# Varying an antibody Fv against a Chloroflexota TIR domain-containing protein

Target sequence: MSKINRYVFVLWGERFEEAAAAIFVTELRKAGLLVKLVGLDSGHLSGANGLKLLPDLTLGQALLRATQAICVIFPCRSADIQPFNHDPRLREFIGQAQASGARFIIKSAAELEDFELGLCPMVYPEGEALLEFAAELAQVLSAMQ

Starting Fv: VH: DVQLQESGPSLVKPSQTLSLTCSVTGDSSTIDGWSWIRKFPGNRLEYMGYVLDGDSALYNPSLKSRISITRDTSKNQYYLDLNSVTTEDTATYYCANDNLDYWGQGTLVTVSA VL: DIVLTQSPATLSVTPGNSVSLSCRASQSVYSDLHWYQQKSHESPRLLIKAASTLVSGIPSRFSGSGSGTDFTLSINSVETEDFGMYFCQQDSSFPFTFGGGTKLEIK

Modelled complex:
Amino acid sequence: MSKINRYVFVLWGERFEEAAAAIFVTELRKAGLLVKLVGLDSGHLSGANGLKLLPDLTLGQALLRATQAICVIFPCRSADIQPFNHDPRLREFIGQAQASGARFIIKSAAELEDFELGLCPMVYPEGEALLEFAAELAQVLSAMQ
Amino acid sequence: DVQLQESGPSLVKPSQTLSLTCSVTGDSSTIDGWSWIRKFPGNRLEYMGYVLDGDSALYNPSLKSRISITRDTSKNQYYLDLNSVTTEDTATYYCANDNLDYWGQGTLVTVSA
Amino acid sequence: DIVLTQSPATLSVTPGNSVSLSCRASQSVYSDLHWYQQKSHESPRLLIKAASTLVSGIPSRFSGSGSGTDFTLSINSVETEDFGMYFCQQDSSFPFTFGGGTKLEIK
Repeated sequence: MSKINRYVFVLWGERFEEAAAAIFVTELRKAGLLVKLVGLDSGHLSGANGLKLLPDLTLGQALLRATQAICVIFPCRSADIQPFNHDPRLREFIGQAQASGARFIIKSAAELEDFELGLCPMVYPEGEALLEFAAELAQVLSAMQ
Repeated sequence: DVQLQESGPSLVKPSQTLSLTCSVTGDSSTIDGWSWIRKFPGNRLEYMGYVLDGDSALYNPSLKSRISITRDTSKNQYYLDLNSVTTEDTATYYCANDNLDYWGQGTLVTVSA
Repeated sequence: DIVLTQSPATLSVTPGNSVSLSCRASQSVYSDLHWYQQKSHESPRLLIKAASTLVSGIPSRFSGSGSGTDFTLSINSVETEDFGMYFCQQDSSFPFTFGGGTKLEIK
């Protein structure tokens, strides 16, 4: 029987929220989840406060994995994603992840309005509550394994 | 660090299947995608395709249905099968991870009658 | 398929001088363009990732710039160990593709 990977993707544009990205990555990886960091443009290394994070995959490489996505997280503003609203790679990625039943975690309710999301995309909280949210997400996603 | 090593025949006859093995050693815990690349005489590189640990694979359309890439995680190996080879398949074959930052040393495969 | 066109095909340089190598994509690859060096009888070595990020362990005389369709690899004060082939590679869209290469040789 083949091993089937189940991916969590953290996708970002320019000036992403570093603290949110780092919290999601660390909490989900601590739970043993396979988490891949993806810049919508792989040259977008710096977050809103100048902290640099290196993505694991380009969007093109992430797309190759999209049918195995269980969760997709956008720790960034609508304005940072809007330049990619007509990018066929992003449209296909979201579509394949949705078809696979992935959960979508977004910063604000207006984010990704041009794309159909899963049944109930969740808005992540700010500040101290974010850590507990990420830990609870990790428990939910780990139970699906 | 991870190390990759190609193995297989150096000579294959036209119409046969070229079969290569990539053996992976070292710490590959962060790598889940495994690629084959070939370099033709004249220094042209071609990305042939990849396989994920979950056995999902995608192939360069230029190779159509001739190519198969498979993964055996228990042996920490992955494989290339290229069917119905011709002399135009003569190349140095490389295995590499998905980000193409770890490469094997390459193995020259000559297709000749 | 995205075609990457490298120029010049061959670049002759005296050690100590600086050079620039061009890679142009047939459509935007954003910053998902990477530079490799390949010396005779060796495997490709990643130098620059995501257009401009210098890989750990690569000498600082190497640098990359560009985005979209027009990319440049620069080598300041070329050293004798720098001679060989240089390839650009894109992983923005499958199939991933390589440029035709630039041969850097001693003048």

The heavy and light chains (HC, LC) are numbered sequentially, and residues without a chain label belong to the target. All structures and binding effects below came from computational prediction, not measurement.

The starting Fv covered a helical stretch bearing Q61, L64 and R65, the strand residues Y7 and K36, and a neighboring patch around S42, D87 and R89. Each step was compared with the parent, meaning the best design up to then.

## Step 1: LC S92D

According to the model, LC S92D likely diminished binding severely. The serine, in CDR-L3, had hydrogen-bonded to R89. Aspartate might have paired with that arginine, but no reliable complex emerged. Crowding of negative charge near LC D32 and LC D91 was one possible cause.

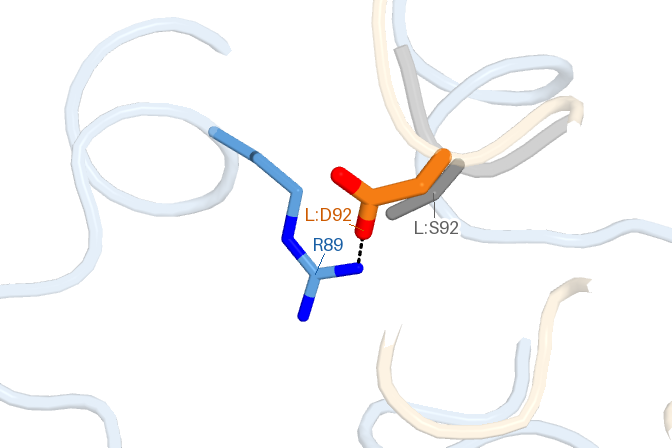
LC S92D near target R89, with the old side chain gray, the new one orange and target residues blue. In every panel, a dashed line is a polar contact in that particular model; a bond that most other predictions lack is treated as absent in the text.

## Step 2: HC L52V

The HC L52V variant was predicted to bind less tightly than the parent. Both leucine and valine at this CDR-H2 position lay against R65, so the contacts did not explain the loss. The shorter valine may have covered less of the arginine's aliphatic stem.

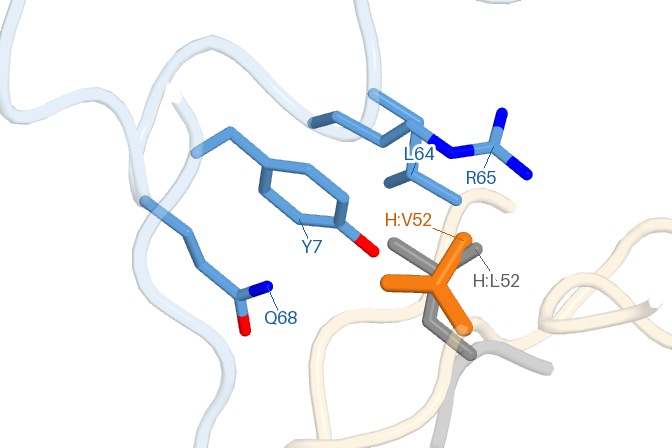
HC L52V beside target Y7, L64, R65 and Q68.

## Step 3: LC S92G

In terms of predicted binding, LC S92G was a large setback. Glycine removed the hydroxyl that had bonded to R89, and the Fv could not be placed with confidence. Together with step 1, this suggested a need for a small, neutral polar side chain.

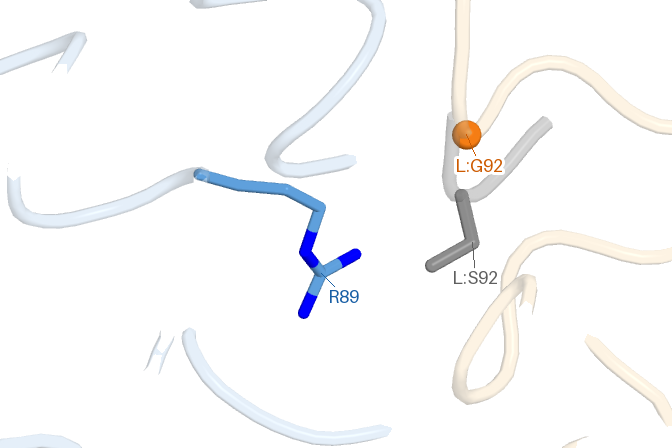
LC S92G next to target R89.

## Step 4: HC G33L, L52V and D53E

Modeled together, HC G33L, L52V and D53E appeared to impair binding badly. In the parent, HC G33 had grazed R65, HC L52 had rested against it, and HC D53 had only brushed K3 and N5. The variant gave no dependable structure. The valine had already cost something alone, but the larger loss could not be assigned to one change.

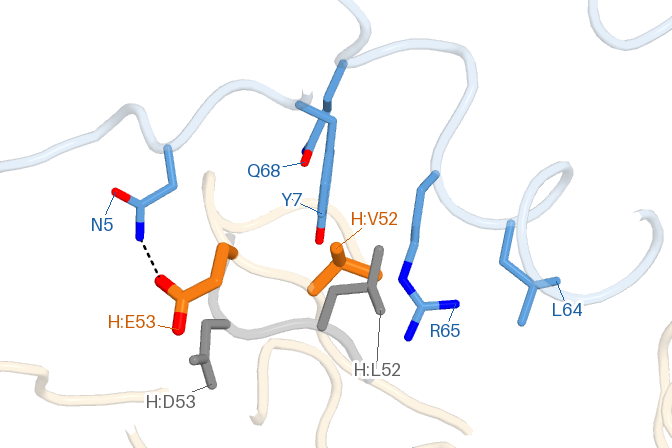
HC L52V and D53E with target N5, Y7, L64, R65 and Q68.

## Step 5: HC D32W

On this prediction, HC D32W made binding much weaker. The CDR-H1 aspartate had formed salt bridges with K36 and R65, and had both packed against and hydrogen-bonded to Y7. Tryptophan offered bulk without charge to this basic patch, and no convincing binding mode was found.

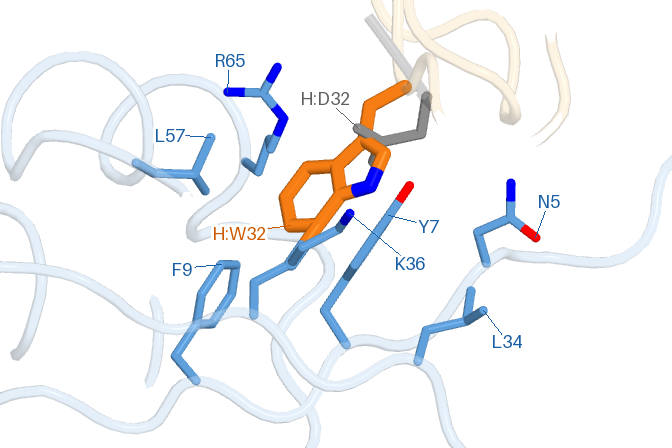
HC D32W among target N5, Y7, F9, L34, K36, L57 and R65.

## Step 6: HC D32G

HC D32G sharply weakened modeled binding. Glycine could make neither salt bridge, and the Fv's placement was again uncertain. Since both a large and a minimal replacement fared poorly, the missing carboxylate was the likely common cause.

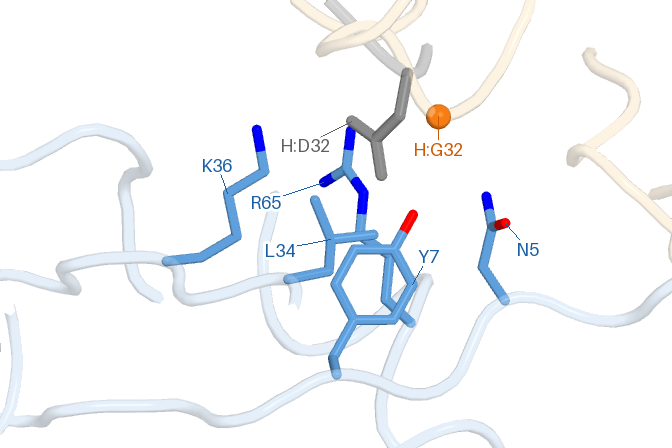
HC D32G with target N5, Y7, L34, K36 and R65.

## Step 7: HC G33W

The model indicated that HC G33W likely reduced binding greatly. The CDR-H1 glycine had made only glancing contact with R65, yet tryptophan left no reliable complex. As with the leucine in step 4, a large side chain may have lacked room or distorted the loop. The starting Fv remained the parent.

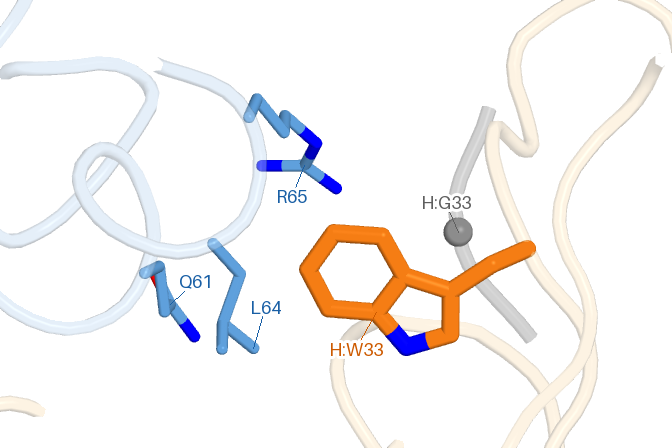
HC G33W near target Q61, L64 and R65.

## Step 8: HC Y50D, LC T53M and LC S93W

The variant carrying HC Y50D, LC T53M and LC S93W was predicted to bind more tightly, and it became the parent. HC position 50, in CDR-H2, exchanged packing on L64 for a salt bridge with R65. In CDR-L2, LC T53 had hardly reached L45, whereas methionine lay against G43 and H44. In CDR-L3, LC S93 had skimmed R89, whereas tryptophan covered P88 and R89.

The Fv also shifted on the target. HC L52 picked up L57, while HC D32 lost its R65 salt bridge and its hydrogen bond and packing with Y7, settling against the like-charged D56. A new charge partner for R65 and more buried surface plausibly outweighed these costs, though no change was tested alone.

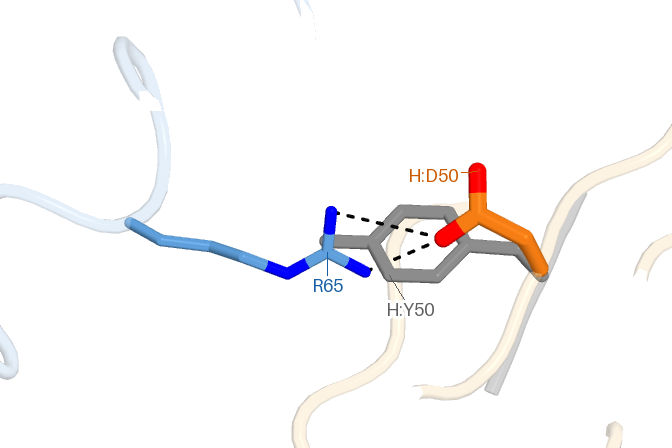
HC Y50D and target R65, with the old binder laid onto the new pose.

## Step 9: LC D32N

For predicted binding, LC D32N was neither a clear gain nor a loss, and it was not kept. The CDR-L1 aspartate had hydrogen-bonded to S42 and formed a salt bridge with R89. Asparagine hydrogen-bonded to both, suggesting that polar contact mattered more here than charge.

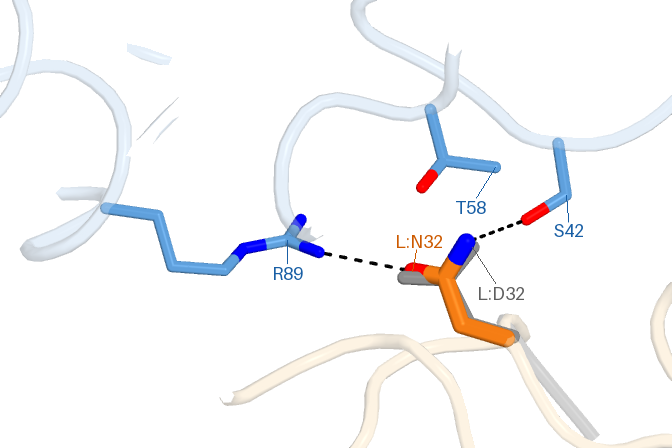
LC D32N with target S42, T58 and R89.

## Step 10: HC D98L

When modeled, HC D98L appeared to enhance binding, and it was carried forward. In the parent, this CDR-H3 residue had made a backbone hydrogen bond to Q61, with no salt bridge to use its charge. Leucine packed against Q61 instead. HC N99 gained a hydrogen bond to Q61 and LC W93 reached L63, while LC D91 lost a backbone bond to T58. Replacing an unpaired charge with nonpolar surface probably made burial more favorable.

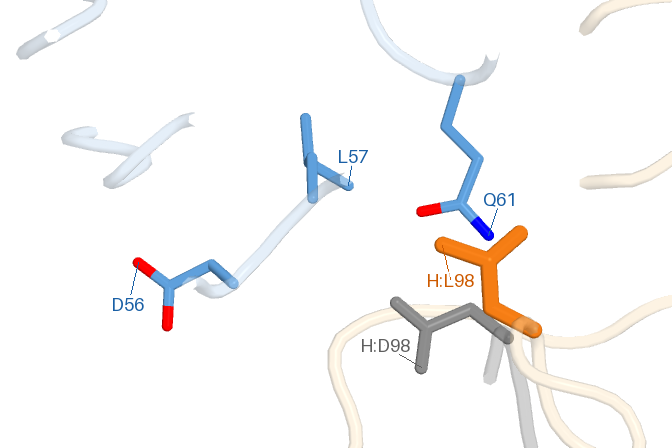
HC D98L beside target D56, L57 and Q61.

## Step 11: LC Y30Q

By this prediction, LC Y30Q made binding little different, so the parent stayed. The CDR-L1 tyrosine had lain across D87 and R89. Glutamine gave up D87 but still leaned on R89 and added a hydrogen bond to it, apparently an even trade.

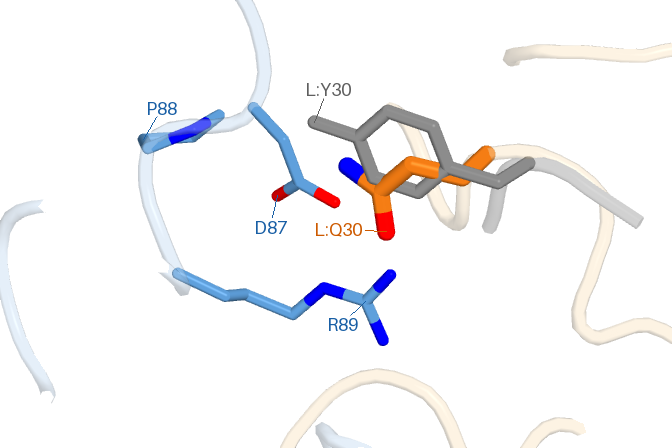
LC Y30Q with target D87, P88 and R89.

## Step 12: LC F94I

LC F94I weakened computed binding and was dropped. Isoleucine still met L64 from CDR-L3, as phenylalanine had, but HC L58 lost its contact with L64 and LC W93 lost L63. The broad ring seemed to support the surrounding hydrophobic cluster better than a branched side chain.

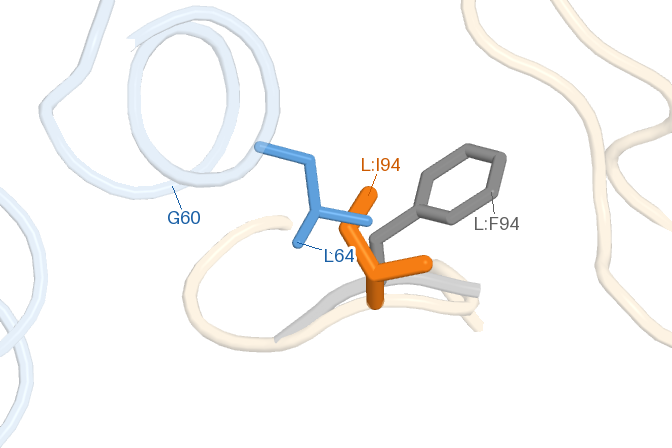
LC F94I near target G60 and L64.

## Step 13: HC D32L, HC A57L and LC F94V

From the model's result, HC D32L, HC A57L and LC F94V together likely diminished binding, and the parent was retained. HC L32 stayed against D56 without the charge repulsion, but forfeited the K36 salt bridge. HC position 57 only grazed R65 before and after. LC V94 kept touching L64, yet HC L58 again lost that residue, echoing step 12.

Backbone bonds from HC D53 to Y7 and HC G54 to N5 also disappeared. New contacts formed between HC L52 and K36, the HC D53 side chain and Y7, and LC Y30 and D87, but evidently did not compensate. The changes' separate effects remained unresolved.

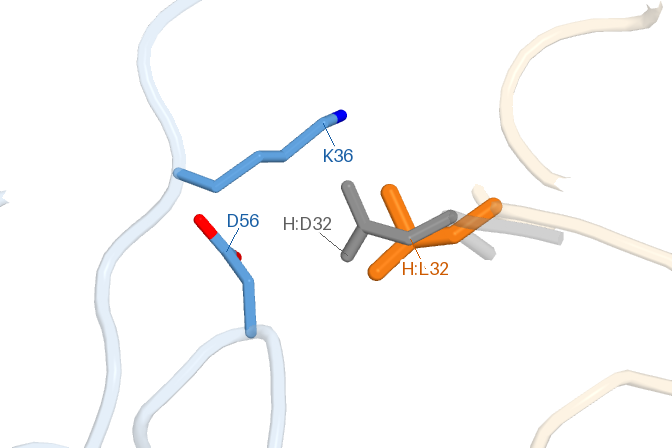
HC D32L with target K36 and D56.

## Step 14: HC D55G, LC M53T and LC F96Y

The variant with HC D55G, LC M53T and LC F96Y was predicted to bind far less tightly and was set aside. HC position 55 remained marginal to N5 and Y7. Restoring threonine at LC position 53 removed the packing on G43 and H44. LC Y96, in CDR-L3, kept phenylalanine's contacts with G60 and Q61 and added a hydrogen bond to the Q61 backbone. Lost methionine packing, a looser CDR-H2 or a buried hydroxyl could each have contributed, but the contacts alone did not explain so large a drop.

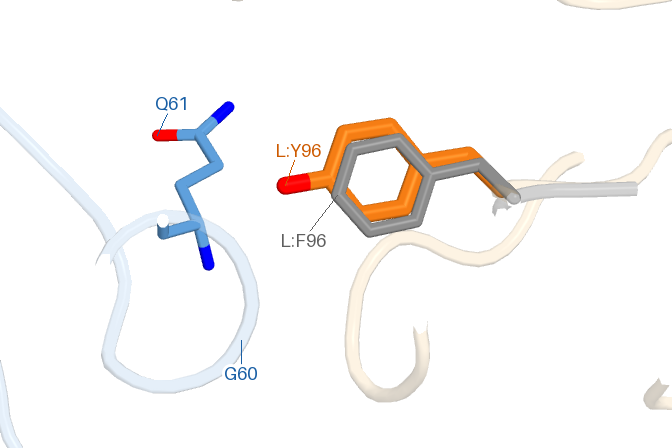
LC F96Y against target G60 and Q61.

## The best design and what the target favored

The step 10 design was best overall, with a confidently modeled interface and better predicted binding than the start. It carried HC Y50D, HC D98L, LC T53M and LC S93W.

Final Fv: VH: DVQLQESGPSLVKPSQTLSLTCSVTGDSSTIDGWSWIRKFPGNRLEYMGDVLDGDSALYNPSLKSRISITRDTSKNQYYLDLNSVTTEDTATYYCANLNLDYWGQGTLVTVSA VL: DIVLTQSPATLSVTPGNSVSLSCRASQSVYSDLHWYQQKSHESPRLLIKAASMLVSGIPSRFSGSGSGTDFTLSINSVETEDFGMYFCQQDSWFPFTFGGGTKLEIK

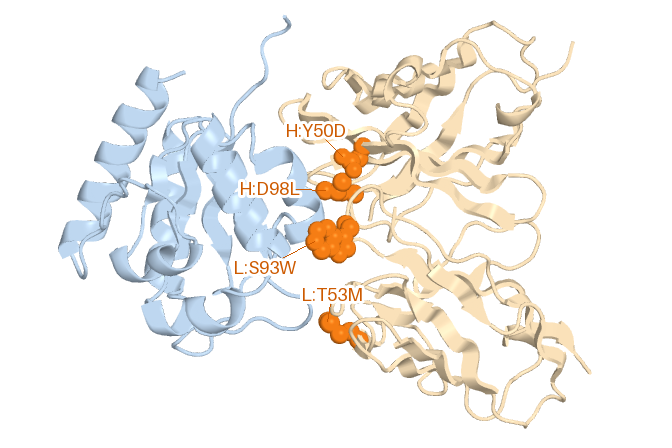
The final complex, with the target pale blue, the binder pale orange and side chains that differ from the start as orange spheres.

The predictions favored nonpolar coverage of the helix from G60 to R65, with leucine at HC 52 and 98 and phenylalanine at LC 94, alongside the contacts of HC L58 and LC F96. They also favored acids facing the basic residues: HC D32 at K36 and HC D50 at R65. The latter was supported only as a set with LC M53 on the G43–H44 loop and LC W93 over P88 and R89.

Around R89, the predictions favored serine at LC 92, while tolerating asparagine at LC 32 and glutamine at LC 30. They argued against removing the HC 32 acid, adding bulk at HC 33, putting aspartate or glycine at LC 92, and shrinking the hydrophobic side chains at HC 52 or LC 94.